Researcher: The nanobody covers a largely helical surface of a putative 4-hydroxy-4-methyl-2-oxoglutarate aldolase, along with neighbouring loops and strands.

The target is MAGYIDPNDPVVQAFAQLGTTPVSDALDRLGLGGQVFGIRPIDREFTLCGRAHTVRNEPMTAGHKGESVGDYIDEVAPGGIVVIDNGGRLDATVWGDILTTMANRNNLGGTVIHGVCRDSNRALKVNYPIFSRGTYMRTGKDRVRADAYQEPVSLGEVRVEPGDLLLGDGDGVLVIAKEHEQAVLQAAKEIEEAEERIRNEIGKGGRLDDARAKFKYHSLQSRT

The starting binder, numbered sequentially, is QVQLQESGGGLVQAGGSLRLSCAASGSISDSSAMGWYRQAPGKQRELVAAIINEVIEIYANSVKGRFTISRDNAANTVYLQMNSLKPEDTAVYYCNVHELTDFGRTSDYWGQGTQVTVSS

Structure prediction before any mutation:
Amino acid sequence: MAGYIDPNDPVVQAFAQLGTTPVSDALDRLGLGGQVFGIRPIDREFTLCGRAHTVRNEPMTAGHKGESVGDYIDEVAPGGIVVIDNGGRLDATVWGDILTTMANRNNLGGTVIHGVCRDSNRALKVNYPIFSRGTYMRTGKDRVRADAYQEPVSLGEVRVEPGDLLLGDGDGVLVIAKEHEQAVLQAAKEIEEAEERIRNEIGKGGRLDDARAKFKYHSLQSRT
Amino acid sequence: QVQLQESGGGLVQAGGSLRLSCAASGSISDSSAMGWYRQAPGKQRELVAAIINEVIEIYANSVKGRFTISRDNAANTVYLQMNSLKPEDTAVYYCNVHELTDFGRTSDYWGQGTQVTVSS
């Protein structure tokens, strides 16, 4: 169940045809980070691919009580991935039914949260991809607030800048820095192509060690 | 500004071939994506193929193995070789240049379109 893909971004469309596995191997080959630990899709069948629209949250201060949550949603471009850094907090949700409904209506690509969401059944019903540390029922209203928009944030140990590319599937989510996206795409396509040749050889009854040697698979994944 | 001039469309029987060309005037970064989108009546415009840096080729699943994109950066020209054409390939084909700018924003330049009609 794929999130909306920007029909006008060919790089996003190319990454959307790849799984996280060959892209993760491409990141390793190039000596780059980007694999996000501890964030999972709410449904294993969810996939997303798009450019980051970032939101950084922090604990509430007294001067900001009563503020609405999520008004930024109208500023996210179609196909965009809402990236919410809530510091990994598990005790206050930053995404729920209303935001899911608006995001789906606006053709957003999905939401990735370093933290938790609620109303997960709405996301499942409309097939809106959410990746998070889990679900919880307690609202973040008056507990956390958005401190910054479209500024660098973190998904754990992984930096996310506005416009960076996110790719997610059942195995998790990763971030491709904008300045590296062409090199990563080229490497990932090479790796996927070699893996397909190996799968075909094994399907004909060949040995794995012979197939890997024939197609130079080990050298494609080695850092130089 | 970038201006795009398409050529090579027309009428062809199913199984036939066509080659589209798109020449760009103005300055285009080698790292921009140049390519082709298509729009059939009553449908949304969709990516057909794109190429970055003469090397990175991107195809829609529906055309893989049948279409080949190439780019001549010195001539600022992109080509689409369309083989094994099917009636469902009938559409207006638009040349596009896609550049990523500040904060993930994009700039898109579009040609006027060229009709491709594949008869059964």

Modeller: The structures are modelled, so every effect on binding is a prediction rather than a measurement. Binder Leu47, Ala50, Ile58 and His98 surround target Pro10 on one helix, while binder Ile52 and Ile56 lie against another, around target Gln182.

Researcher: What do A50V in CDR2 and L100I in CDR3 do together?

Modeller: They are predicted to weaken binding greatly. Binder Ala50 originally rests against target Pro10, and binder Leu100 against target Arg51 and Lys178. The variant cannot be placed reliably. Branching near the backbone may fit poorly, but neither swap is isolated.

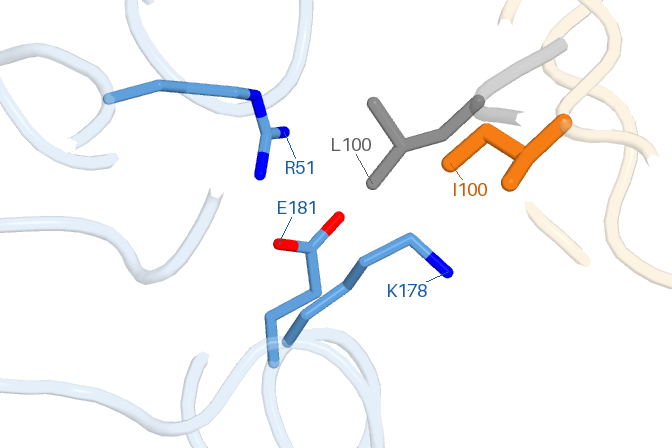
L100I laid onto the earlier pose, with the old side chain gray, the new one orange, and target Arg51, Lys178 and Glu181 blue. Only one of the repeated predictions is pictured each time, with dashes for its possible hydrogen bonds; the text follows the consensus of the predictions, so the two can differ.

Researcher: And H98Y with T101S, both in CDR3?

Modeller: That variant is inferior by the score. Binder Tyr98 keeps histidine's contact with target Asp9 and Pro10, but hydrogen-bonds to Asp9 instead of the target's Asn8 backbone. Binder residue 101 only grazes target Lys178 either way.

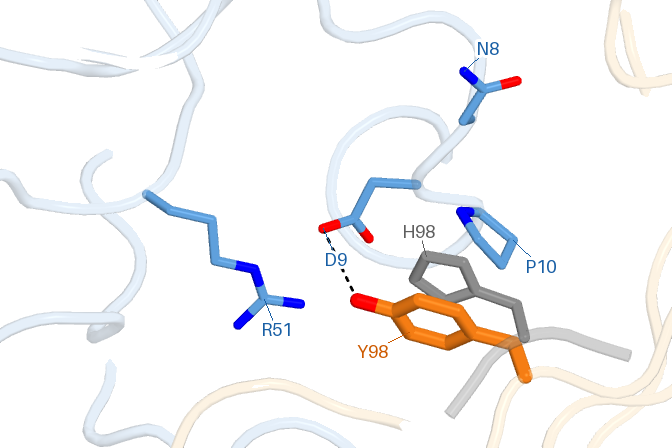
H98Y beside target Asn8, Asp9, Pro10 and Arg51.

Researcher: What about V55T in CDR2 with G104W in CDR3?

Modeller: The pair is predicted to weaken binding. Binder residue 55 stays marginal, while the tryptophan settles against target Pro162. Binder Ile56 loses contact with target Gln186, so the added bulk may shift the binder.

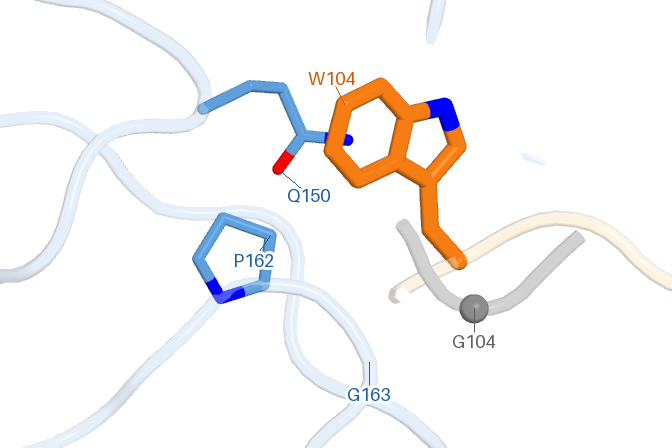
G104W near target Gln150, Pro162 and Gly163.

Researcher: Suppose G104W comes with I58V in CDR2?

Modeller: This is far inferior by the score, and its placement is uncertain. Binder Ile58 normally lies against target Pro10 and Ala14. Shortening it may loosen that hydrophobic fit, though the tryptophan could contribute.

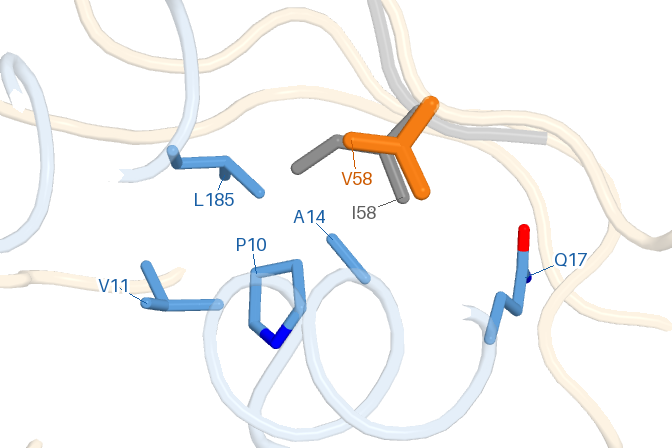
I58V among target Pro10, Val11, Ala14, Gln17 and Leu185.

Researcher: How does H98Y fare alone?

Modeller: It is predicted to weaken binding sharply, leaving no dependable pose. Tyrosine may be too large where histidine bonds to the target's Asn8 backbone. The contacts do not explain the milder loss alongside T101S.

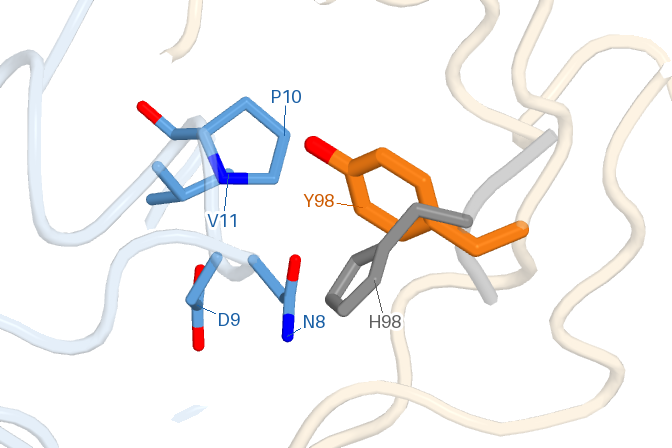
H98Y laid onto the earlier pose, with target Asn8, Asp9, Pro10 and Val11.

Researcher: What happens with I58M and L100P?

Modeller: By the score, the variant is far inferior, with no trustworthy placement. Flexible methionine may fit target Pro10 and Ala14 less snugly, and proline may bend CDR3 away from target Arg51 and Lys178.

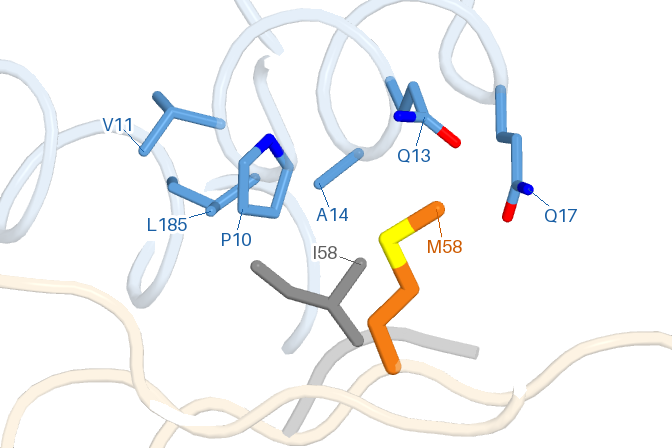
I58M near target Pro10, Gln13, Ala14 and Leu185.

Researcher: And F103S in CDR3?

Modeller: This swap is predicted to strengthen binding, and the variant becomes the running best. Phenylalanine only skims target Gln150, Pro162 and Gly163, and serine only skims target Pro162 and Lys178. No firm contact at this position explains the gain, although a small polar residue may suit an exposed spot.

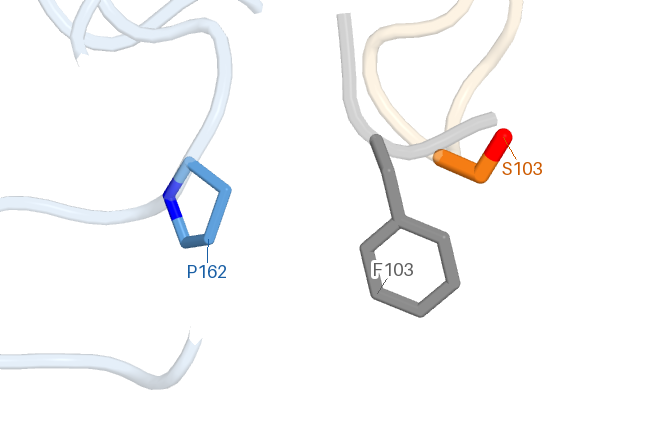
F103S beside target Pro162.

Researcher: With that carried forward, what does I58F do?

Modeller: It is predicted to weaken binding severely. The pose becomes unreliable, perhaps because a rigid ring cannot fit where isoleucine meets target Pro10 and Ala14.

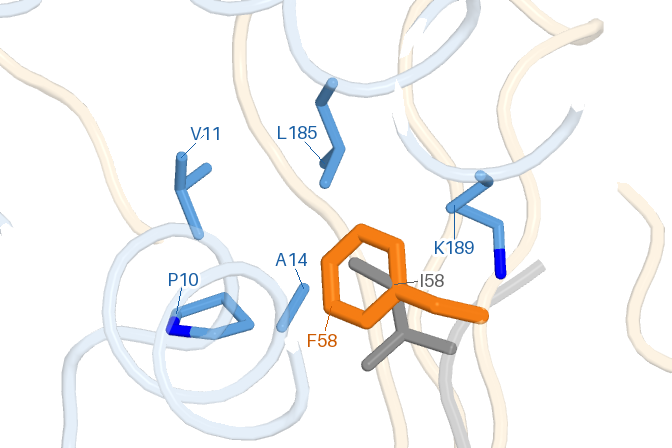
I58F among target Pro10, Val11, Ala14, Leu185 and Lys189.

Researcher: What about its neighbour, E57W?

Modeller: That is far inferior to the running best by the score, and no convincing pose emerges. Binder Glu57 hydrogen-bonds to target Lys189 through its backbone, so the side chain's role is unclear. Its negative charge may help near that lysine.

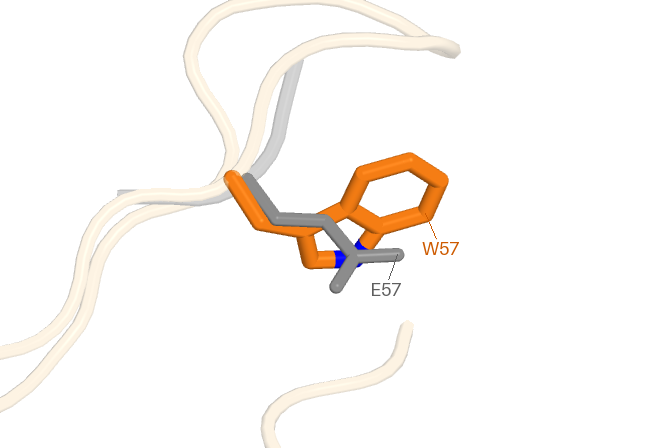
E57W, with no target residue close enough to draw.

Researcher: How about S107Y with D108N in CDR3?

Modeller: Together they are predicted to strengthen binding greatly, and both join the running best. Binder Asp108 hardly reaches target Asn8, whereas asparagine hydrogen-bonds to its backbone, plausibly because an amide can donate a hydrogen. Binder residue 107 makes no lasting contact either way, and binder Lys64 loses its bond to target Gln17. Neither swap can take sole credit.

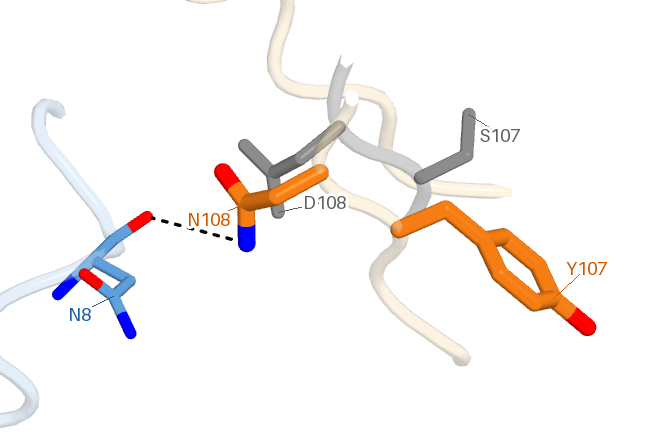
D108N and S107Y with target Asn8.

Researcher: From there, what does G104M do?

Modeller: The variant is far inferior by the score. Glycine only brushes the target, while methionine leans on target Gln150 and Pro162. Binder Lys64 regains its bond, but hydrogen bonds disappear between binder Asp102 and target Lys178, and between binder Asn108 and target Asn8. The side chain may displace the loop.

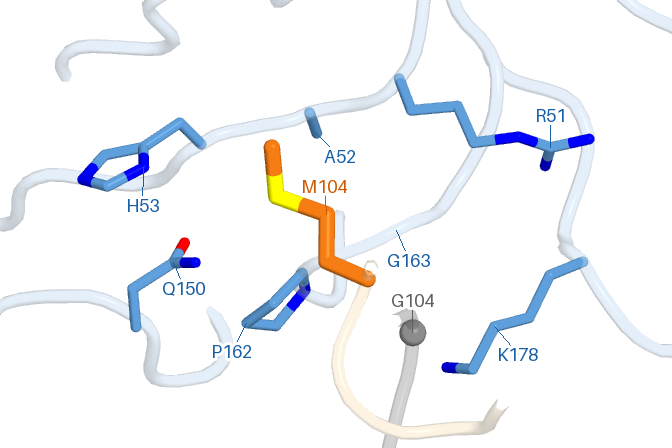
G104M near target Arg51, Gln150, Pro162, Gly163 and Lys178.

Researcher: And L100D?

Modeller: It is predicted to weaken binding. Aspartate trades leucine's contact with target Arg51 for a salt bridge to target Lys178, but sits near the like-charged target Glu181. Binder Tyr59 and Lys64 gain bonds to target Gln17, while binder Asp102 and Asn108 lose their hydrogen bonds. Repulsion and those losses probably outweigh the gains.

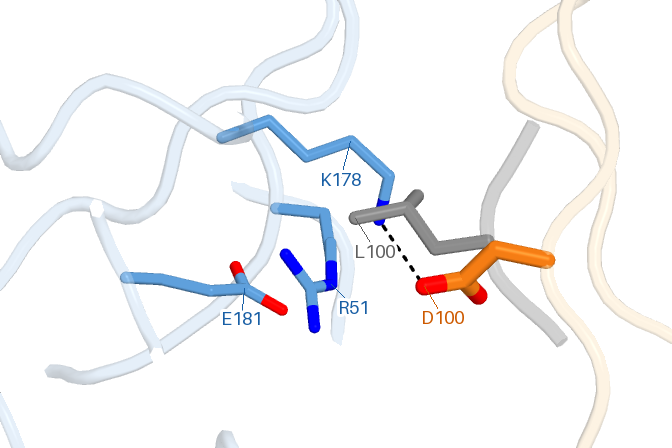
L100D with target Arg51, Lys178 and Glu181.

Researcher: What comes of I58V with S103L?

Modeller: By the score, this pair is inferior. Valine still reaches target Ala14 but loses target Pro10, consistent with its shorter length. Leucine remains as peripheral as serine, and the backbone of binder Asp102 loses its bond to target Lys178.

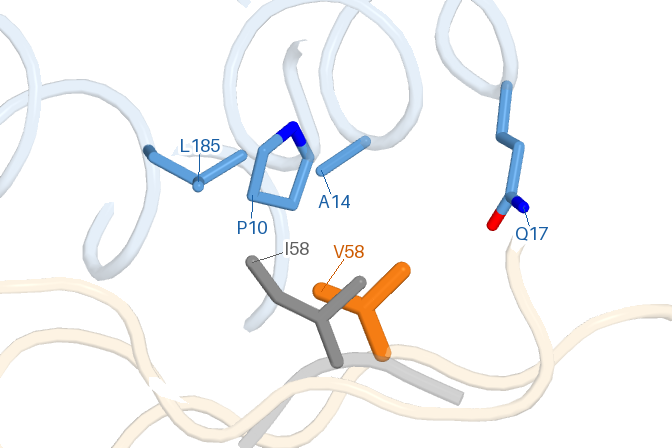
I58V beside target Pro10, Ala14, Gln17 and Leu185.

Researcher: How does G104H compare?

Modeller: Histidine there is predicted to weaken binding. Unlike glycine, it nestles against target Gln150 and Pro162 and hydrogen-bonds to the former. Yet binder Asp102 and Asn108 lose their bonds, suggesting that the loop depends on glycine's small size or flexibility.

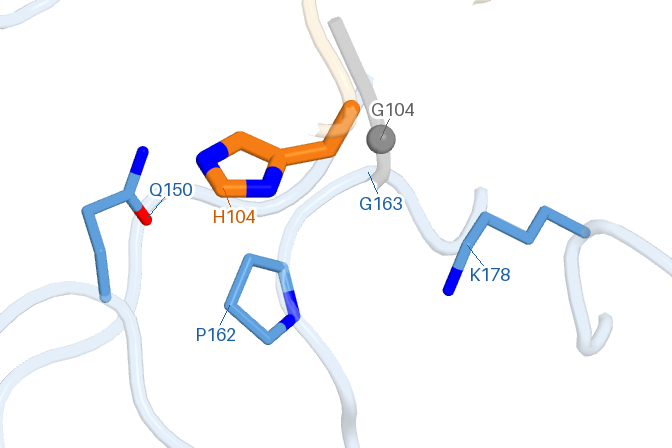
G104H near target Gln150, Pro162, Gly163 and Lys178.

Researcher: And A50I with S103F?

Modeller: The combination is far inferior by the score and cannot be positioned with confidence. Isoleucine may crowd target Pro10 where alanine fits, while phenylalanine reverses an earlier favorable swap.

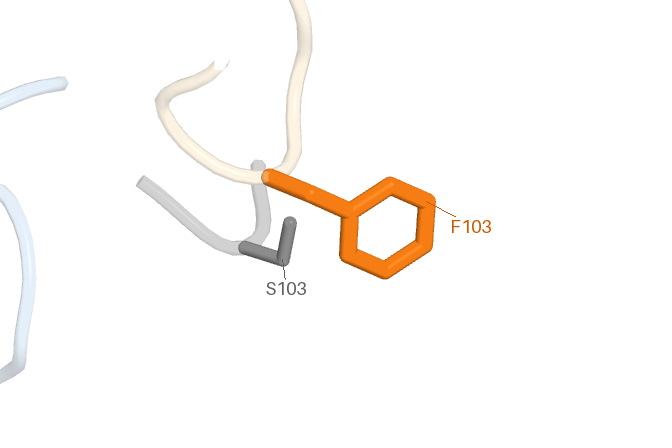
S103F, with no target residue near enough to show.

Researcher: What does L100Q do?

Modeller: It is predicted to weaken binding. Glutamine keeps leucine's contact with target Arg51 and adds hydrogen bonds to it and to the target's Gly163 backbone. The contacts do not explain the loss, though stripping water from an amide may cost more than those bonds return.

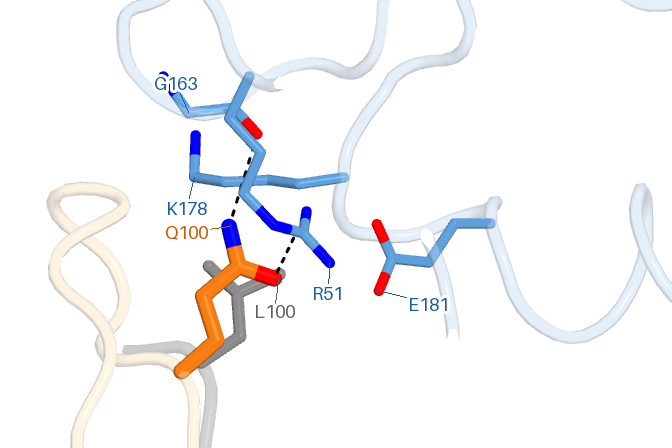
L100Q among target Arg51, Gly163, Lys178 and Glu181.

Researcher: Which design is best overall?

Modeller: The one carrying F103S, S107Y and D108N, which is far superior to the start by the score and has a confidently modelled interface.

Its sequence is QVQLQESGGGLVQAGGSLRLSCAASGSISDSSAMGWYRQAPGKQRELVAAIINEVIEIYANSVKGRFTISRDNAANTVYLQMNSLKPEDTAVYYCNVHELTDSGRTYNYWGQGTQVTVSS

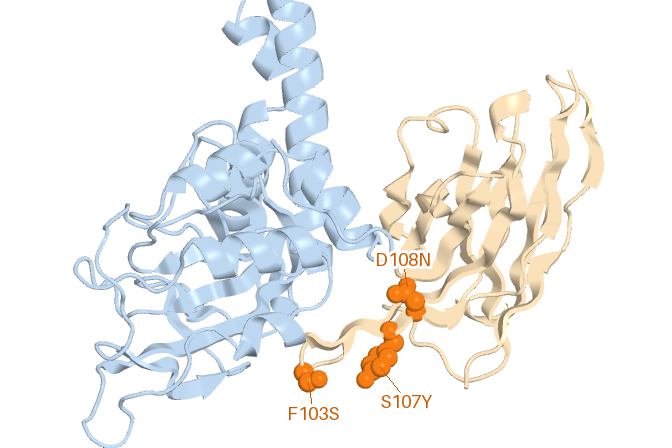
The whole final complex, with the target pale blue, the binder pale orange and the changed side chains as orange spheres.

Researcher: What does this target want from a binder?

Modeller: The predictions favor a close fit around target Pro10, supplied by binder Leu47, small Ala50, branched Ile58 and His98. On the other helix, hydrophobic binder Ile52 and Ile56 cover the area around target Gln182, while the backbones of binder Ser31 and Glu57 bond to target Gln182 and Lys189.

In the binder's CDR3, they favor nonpolar Leu100 against target Arg51, small Ser103 and Gly104, and Tyr107 together with Asn108, preserving hydrogen bonds to target Lys178 and Asn8. They argue against bulk at binder positions 50, 57, 98 and 104, reshaping Ile58, and polar replacements for Leu100, although position 50 is only changed in pairs. Extra contacts often fail to help here, especially when existing ones are lost.